Side-chain swaps in a nanobody against a Cenarchaeum symbiosum protein

The target is a pyridoxamine 5'-phosphate oxidase N-terminal domain-containing protein: MEEPKPFPKQDRDEFLKKQKLLRLATTCPDGTPHVVPVWYEYANGKINIGTNTGTQKARNVKSCPRAGFCVDEGVDAPGVTAVAGSGSANVILDSNVVRNIENSILSRYPMTNTSTGEILDLTDCIIEITPDKYYSW

The starting binder is a 119-residue nanobody: EVQLQESGGGLVQAGGSLRLSCAASGRINSDMSIGWFRQAPGKEREFVAEIFEDNGSTYYADSVKGRFTISRDNAKNTVYLQMNSLKPEDTAVYYCAAIDYGPGYSIYWGQGTQVTVSS

Predicted starting complex, target first:
């Protein structure tokens, strides 16, 4: 059985730009993995995630500035397509930068029960991942 | 599902104090907070304060810092908003909320309690 071939860089980048839900992996101070789904944007070679400094994912990035990620679609073999990876991560706190990036993220999603204004009021940081390793299927 | 029951609203004179209570039940996860929003007539609902369930960290809107305090009584599963040095501009319907910072954030709202600050 042949191994799955990785995406060419263009197809990988297009897949990351297209998908809507990313699984974010961070490391707790005791080494415990923390994995949660997030909204995100892939732009300029970076993954941006709007959140709150009080959340576990944000606190984890502050203490261990590495993160993993996975985006995928499909459920049947060989029908699963995915891009995963890891990279350095930081927490951006500048309020103008945070607001501008969160607005860009939100433009990718239909609003449901939480308004744009409510999300912007609650979002006080961006987790910015700079990927340095990719896997694809 | 999270269920929220507010109490403690009312009429108070400027400079006075009031304490709101929010009893929370149901499923609370580590990335959730319990907090308060308020909505004055003709205005959008705005954030006031929140407390995170896992470690008790608190956050406040600039307009209430130093005057309002959010706290939690774990034995009663109740979150309080102590409002001191109240001003007429604090007049609003105050909503307790459970805030899930998952994708797109989810906010679970209480029914609201009226706070009126007379001059």
């Amino acid at each position: 059985m042949e191994e799955p071939k990785p995406f060419p860089k263009q197809d990988r980048d297009e897949f990351l730009k297209k998908q809507k839900l990313l699984r974010l992996a961070t490391t707790c101070p005791d080494g415990t993995p923390h994995v949660v789904p997030v909204w995100y944007e892939y732009a300029n070679g970076k993954i941006n995630i709007g959140t709150n400094t009080g959340t576990q994912k944000a606190r984890n990035v502050k203490s261990c500035p590495r993160a993993g990620f996975c985006v995928d679609e499909g459920v049947d073999a060989p029908g699963v397509t995915a891009v995963a990876g890891s990279g350095s991560a930081n927490v951006i706190l500048d309020s103008n930068v945070v607001r501008n990036i969160e607005n860009s993220i939100l433009s990718r999603y239909p609003m449901t029960n939480t308004s744009t204004g409510e999300i912007l009021d609650l979002t006080d940081c961006i987790i910015e991942i700079t990927p340095d390793k990719y896997y694809s299927w | 599902e999270v269920q929220l029951q507010e109490s403690g609203g009312g009429l108070v004179q400027a400079g006075g104090s009031l304490r709101l209570s929010c009893a929370a039940s149901g499923r609370i996860n580590s990335d959730m907070s319990i907090g308060w929003f308020r909505q004055a007539p003709g205005k959008e609902r705005e954030f006031v304060a929140e407390i995170f369930e896992d470690n008790g960290s608190t956050y406040y809107a600039d307009s209430v810092k130093g005057r309002f305090t959010i706290s939690r009584d774990n034995a009663k599963n109740t979150v309080y908003l102590q409002m001191n040095s109240l001003k007429p501009e604090d007049t609003a319907v105050y909503y307790c909320a459970a805030i899930d910072y998952g994708p797109g954030y989810s906010i679970y709202w209480g029914q609201g309690t009226q706070v009126t600050v007379s001059s």

The site includes target strand residues H34 and V36 to V38, the N52 to T55 loop, and helical residues Q56, K57, R59, E118 and L122. Numbering is sequential along each chain, with no antibody scheme. All structures and binding changes here are computed, not measured. Each mutant carries swaps in the template, the best binder so far.

Could Y to F at position 101 and P to S at position 103 weaken the interaction? Unlikely; they are predicted to strengthen it. In CDR3, F101 keeps the tyrosine's contacts, while S103 trades packing against target W39 for a backbone hydrogen bond to target P37. Neither swap can be credited alone. This mutant becomes the template.

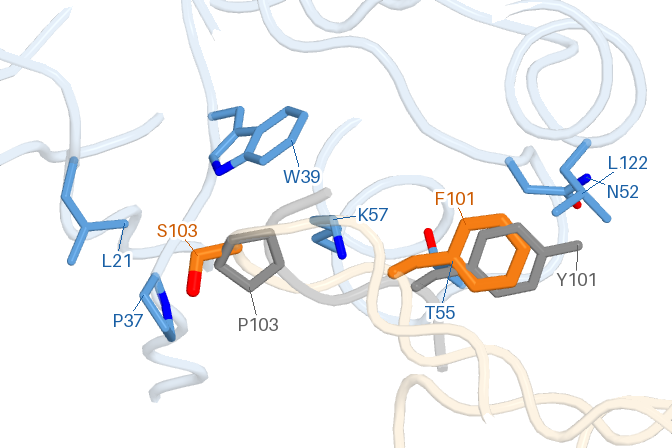
Y to F at position 101 and P to S at position 103 near target P37, W39 and K57, with old side chains gray, new ones orange and target residues blue. Here and below, any dashes link polar atoms that lie close in one sampled model; the discussion ignores those that don't recur across predictions.

If the template acquires D to Y at position 31 and N to Q at position 55, which way does binding move? Sharply downward, the model predicts. In CDR1, Y31 loses aspartate's salt bridge to target K57 and hydrogen bond to target Q56. Q55 in CDR2 makes no lasting contact, and the binder shifts.

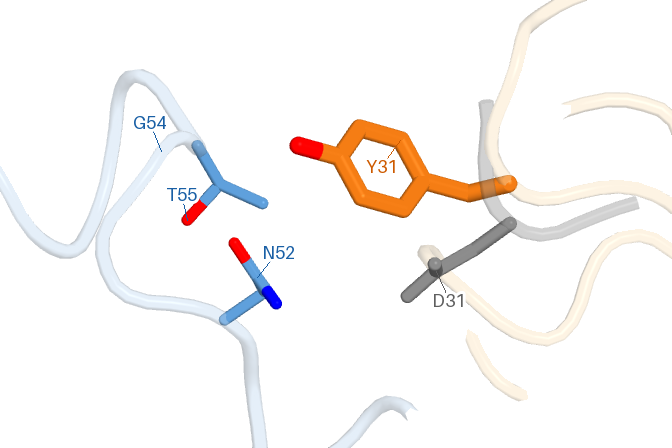
D to Y at position 31, with the old binder overlaid on the new pose and target N52, G54 and T55 shown.

Are E to I at position 50 and S to R at position 103 likely to strengthen binding? No, weaker binding is predicted. I50 in CDR2 cannot make glutamate's hydrogen bond to target N52. R103 keeps the backbone bond but stops packing against target L21, P37 and V38.

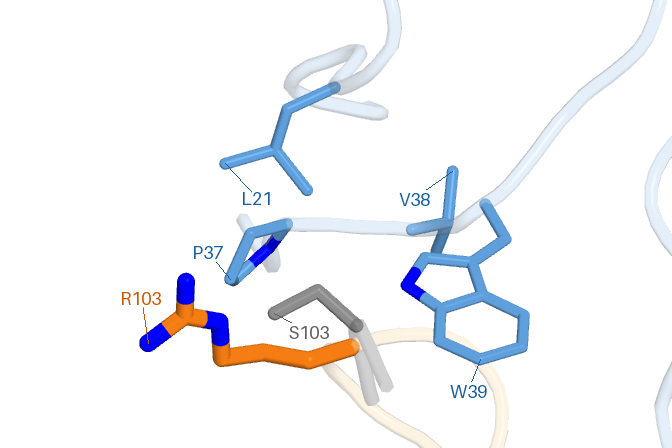
S to R at position 103 near target L21 and P37 to W39.

Are N to F at position 55 and S to A at position 103 bad news for binding? Yes, very bad news in the model. F55 reaches target Q56, but A103 leaves target L21, and binder framework residues lose contact with target E118 and D121. These modest changes do not readily explain so large a drop.

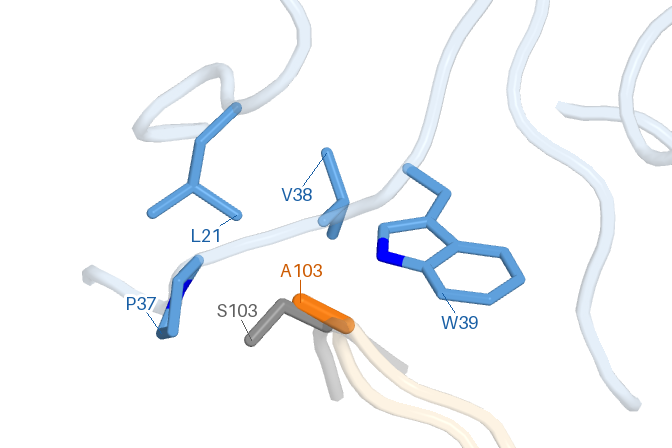
S to A at position 103 near target L21 and P37 to W39.

Is the mutant with D to T at position 31 and F to I at position 52 affinity-enhancing, affinity-reducing or neutral? Strongly affinity-reducing, by prediction. The model cannot place it reliably, so its contacts are unknown. The swaps remove the charge facing target K57 and the ring lying against target N52, G54 and T55.

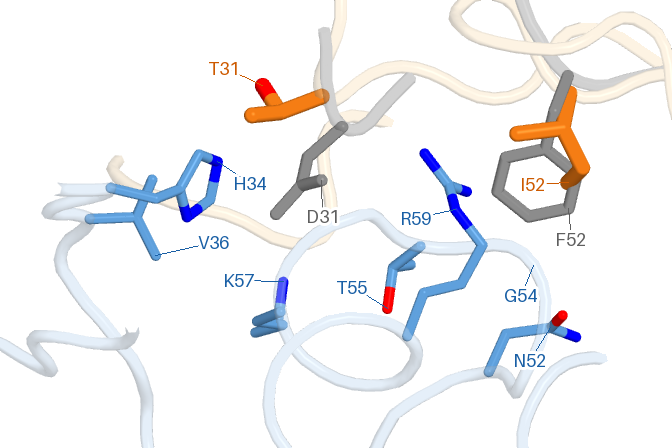
D to T at position 31 and F to I at position 52, overlaid on the earlier pose near target N52, T55 and K57.

Could D to W at position 31 and F to L at position 101 weaken the interaction? Yes, a large loss is predicted. Again no dependable arrangement emerges. Removing the acid beside target K57, or the ring against target N52, T55 and L122, may be responsible.

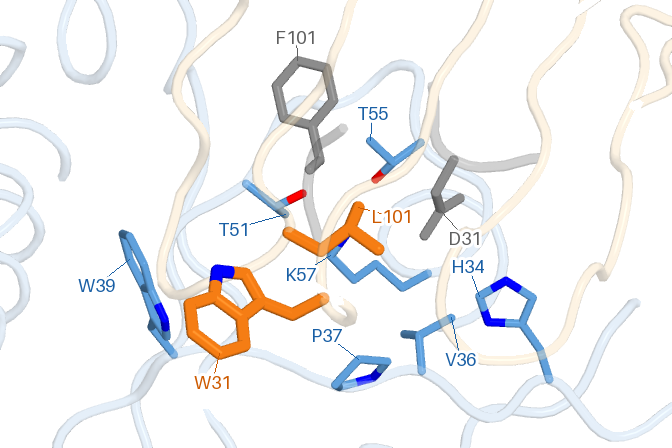
D to W at position 31 and F to L at position 101, with target H34, T55 and K57.

With D to E at position 31 and F to Y at position 101, where does binding go? Upward, the model predicts. E31 keeps the salt bridge to target K57 and adds contacts with target H34, V36 and the K57 backbone, plausibly because it is one carbon longer. Y101 has the same partners as phenylalanine. Both swaps enter the template.

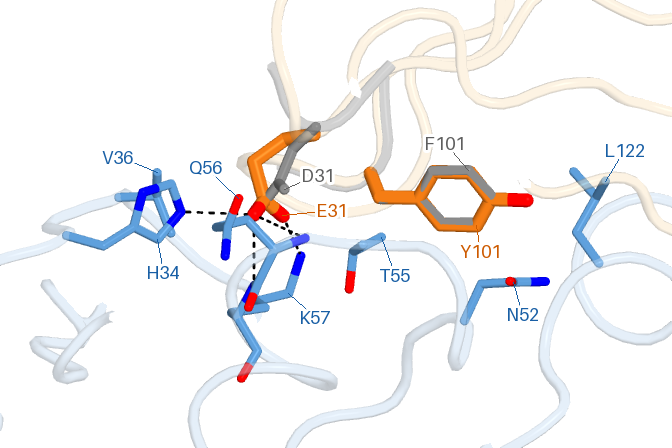
D to E at position 31 and F to Y at position 101 near target H34, V36, K57 and L122.

Are E to Y at position 50, N to S at position 55, S to P at position 103 and S to T at position 106 likely to strengthen binding? Yes, a gain is predicted. Y50 retains the hydrogen bond to target N52 and adds packing against target L122, while P103 trades a backbone bond for nonpolar contact with target L21 and P37 to W39. S55 stays against target R59 but loses a bond to target G54, and T106 grazes target T114. All four are carried forward and share the credit.

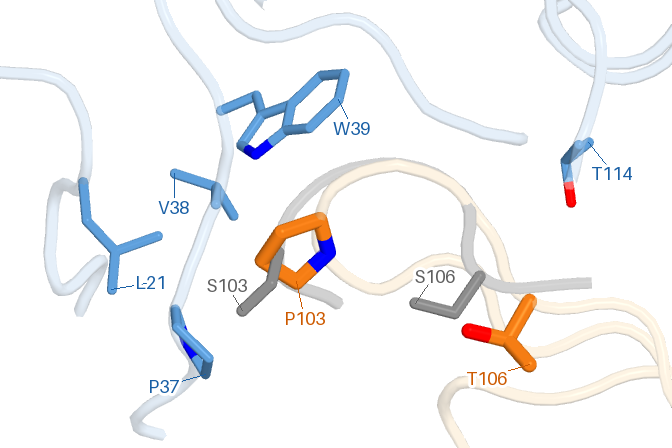
S to P at position 103 and S to T at position 106 near target L21, W39 and T114.

Are E to W at position 31 and T to V at position 106 bad news? Yes, predicted binding falls steeply. W31 loses all of glutamate's contacts with target H34, V36, Q56 and K57. V106 grazes target T114 just as threonine does, so position 31 is the likelier cause.

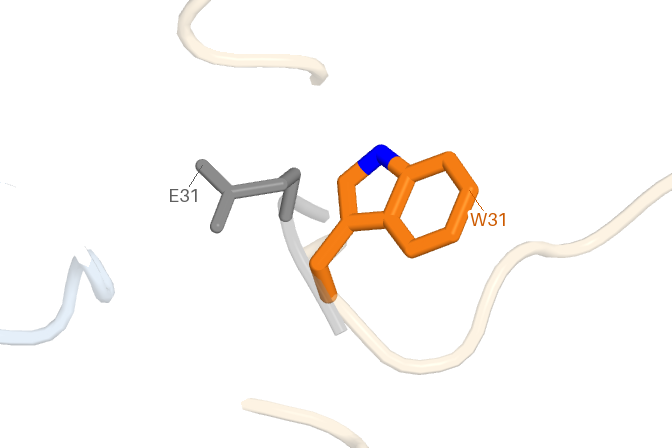
E to W at position 31, with the old binder overlaid on the new pose and no target residue near enough to draw.

How would you classify S to I at position 30 with Y to L at position 50? As strongly affinity-reducing in the model. I30 loses serine's backbone hydrogen bond to target Q56. L50 has no hydroxyl for target N52 and only brushes target L122.

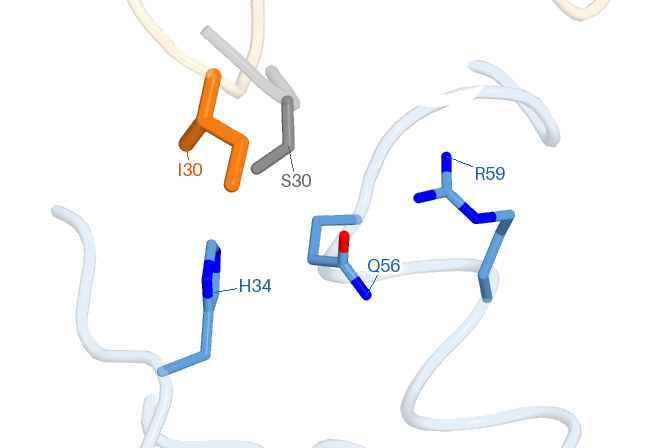
S to I at position 30 near target H34, Q56 and R59.

Could Y to W at position 101 and P to G at position 103 weaken the interaction? Yes, it is predicted to weaken greatly. The larger W101 adds target T51 and T123, but G103 replaces proline's packing with a lone backbone bond, and binder S30 leaves target Q56. Glycine may also loosen the loop.

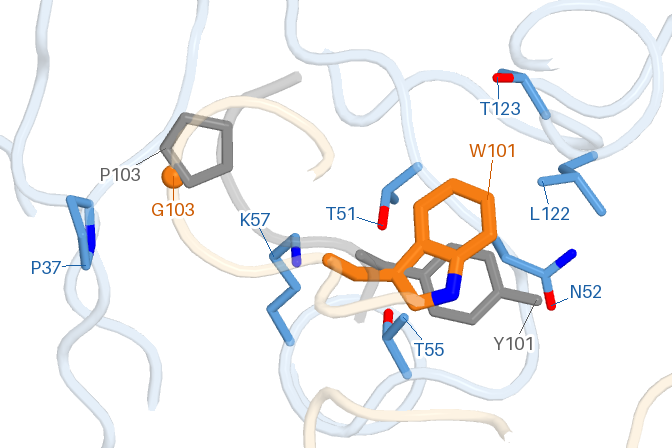
Y to W at position 101 and P to G at position 103 near target P37, T51 and T123.

If the template takes F to Y at position 52 and S to G at position 55, which way does binding move? Downward, by prediction. Y52 adds a hydrogen bond to target N52, but G55 loses target R59, and binder Y50 and Y101 come away from target L122. The lost packing may outweigh the new bond.

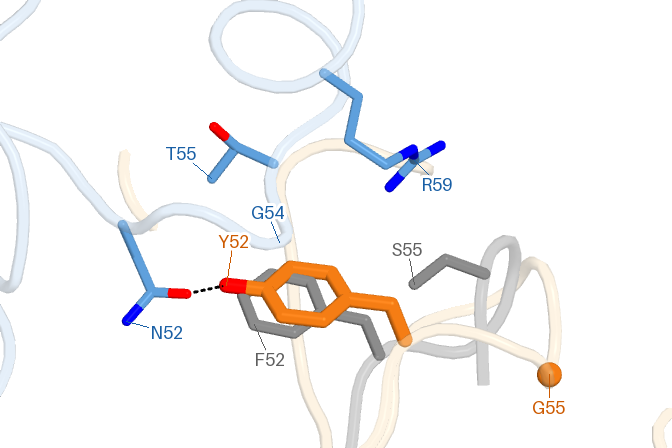
F to Y at position 52 and S to G at position 55 near target N52, G54 and R59.

Are E to P at position 31, S to Y at position 55, Y to A at position 59 and P to D at position 103 likely to strengthen binding? No, far weaker binding is predicted. P31 loses the salt bridge, Y55 only skims target R59, and A59 loses hydrogen bonds to target N52, T53 and G54. Charged D103 leaves proline's nonpolar patch, and the binder moves.

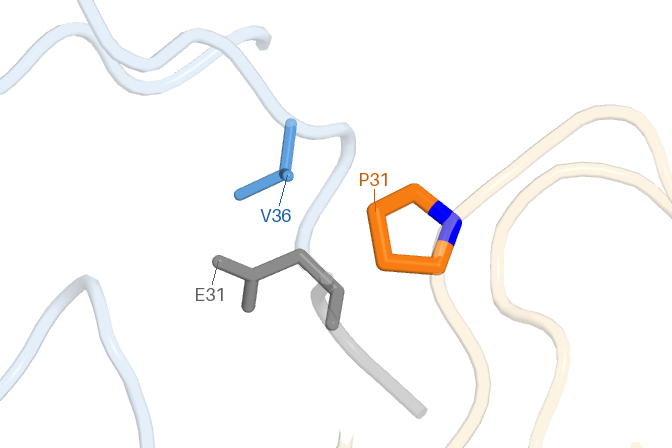
E to P at position 31 near target V36, with the old binder overlaid on the new pose.

Are S to I at position 30 and G to W at position 104 bad news? Yes, the computed loss is large. I30 again lacks the backbone bond to target Q56. W104 gains no firm contact for its bulk, while neighbouring binder P103 and Y105 lose packing against target W39 and L122, respectively.

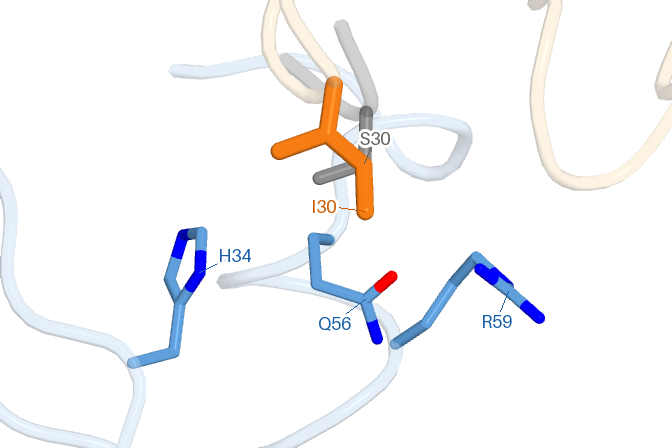
S to I at position 30 beside target H34, Q56 and R59.

Which class fits E to T at position 31 with Y to F at position 101? Strongly affinity-reducing, the model says. F101 preserves tyrosine's contacts, whereas short, uncharged T31 keeps none of glutamate's, and binder S30 loses target Q56. That points toward the missing acid.

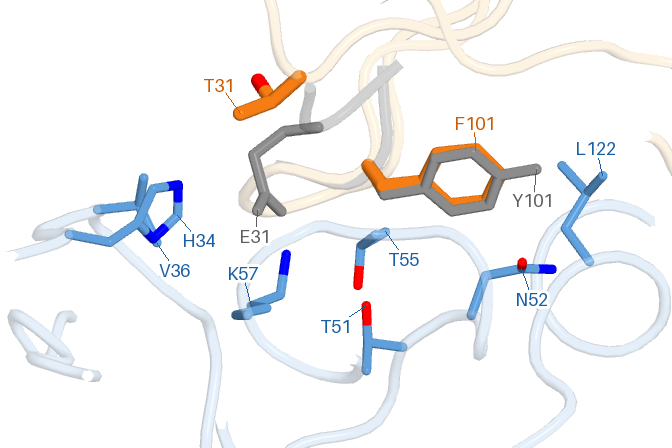
E to T at position 31 and Y to F at position 101 near target H34, K57 and L122.

Could G to S at position 104 and I to R at position 107 weaken the interaction? Yes, a steep decline is predicted. S104 gains packing against target W39 and R107 a salt bridge to target E118, while binder Y105 loses its backbone bond to target T114. The contacts explain this poorly; perhaps the loop needs glycine's backbone freedom.

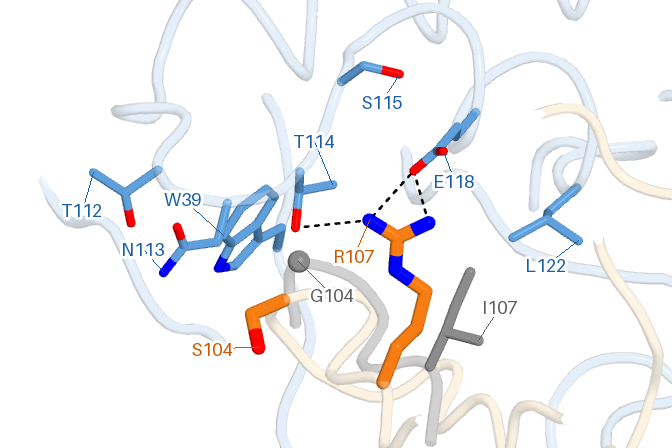
G to S at position 104 and I to R at position 107 near target W39, T114 and E118.

Where does binding move with S to A at position 30, S to E at position 55, Y to T at position 59 and Y to S at position 101? Far downward in the model. A30 keeps the backbone bond to target Q56, and E55 gains a salt bridge to target R59. However, T59 loses tyrosine's hydrogen bonds and S101 most of the ring's contact, which probably costs more.

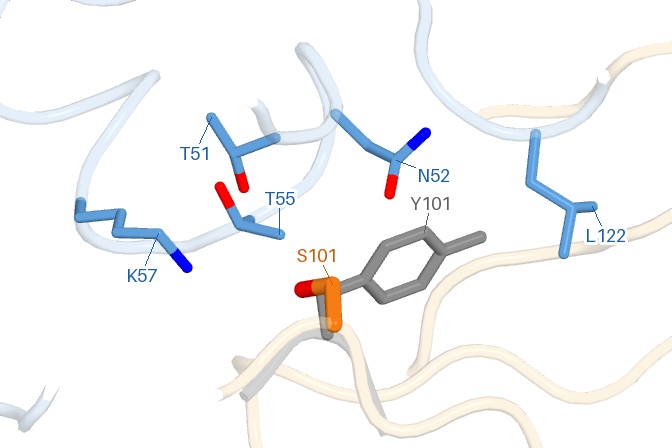
Y to S at position 101 near target N52, T55, K57 and L122.

Are Y to R at position 50 and Y to D at position 105 likely to strengthen binding? No, they are expected to weaken it. R50 only brushes target N52 and L122. D105 loses target L122 and T123 and sits near target E102, where like charges may repel.

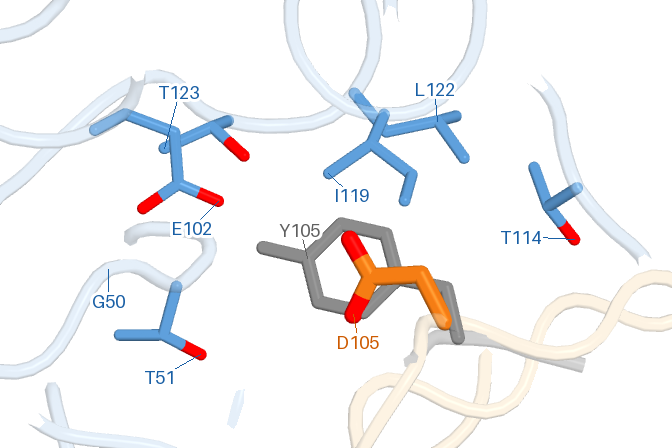
Y to D at position 105 near target E102, I119, L122 and T123.

The best design is the eighth mutant, predicted to bind far better than the start, with a confidently modelled interface: EVQLQESGGGLVQAGGSLRLSCAASGRINSEMSIGWFRQAPGKEREFVAYIFEDSGSTYYADSVKGRFTISRDNAKNTVYLQMNSLKPEDTAVYYCAAIDYGPGYTIYWGQGTQVTVSS

Its net swaps are D to E at position 31, E to Y at position 50, N to S at position 55 and S to T at position 106.

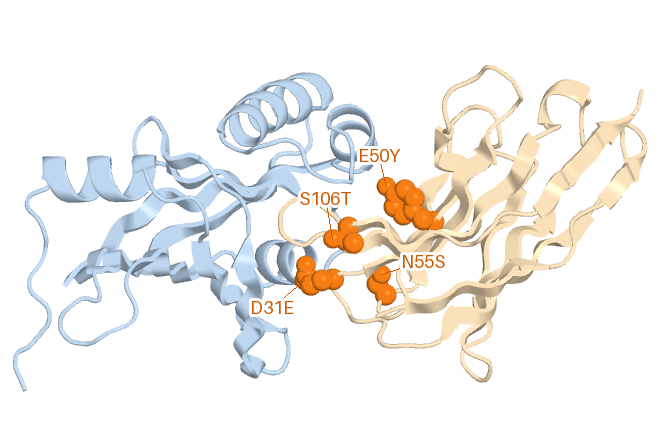
The final complex, with the target pale blue, the binder pale orange and side chains that differ from the start as orange spheres.

In CDR1, the predictions favor an acid at position 31, preferably glutamate, to pair with target K57, and serine at 30 against target Q56. In CDR2, they favor aromatic Y50, F52 and Y59 around the target's N52 to T55 loop. In CDR3, they favor tyrosine or phenylalanine at 101, proline at 103 on the nonpolar patch (serine also appears in improved designs), glycine at 104, and tyrosine at 105 against target I119 and L122.

Because swaps always come in groups, these preferences are inferences. The predictions argue against removing the acid at binder position 31, adding bulk at 30 or 104, stripping the interface's aromatic rings, or placing an acid near target E102. They favor keeping existing packing and hydrogen bonds over trading them for one new salt bridge.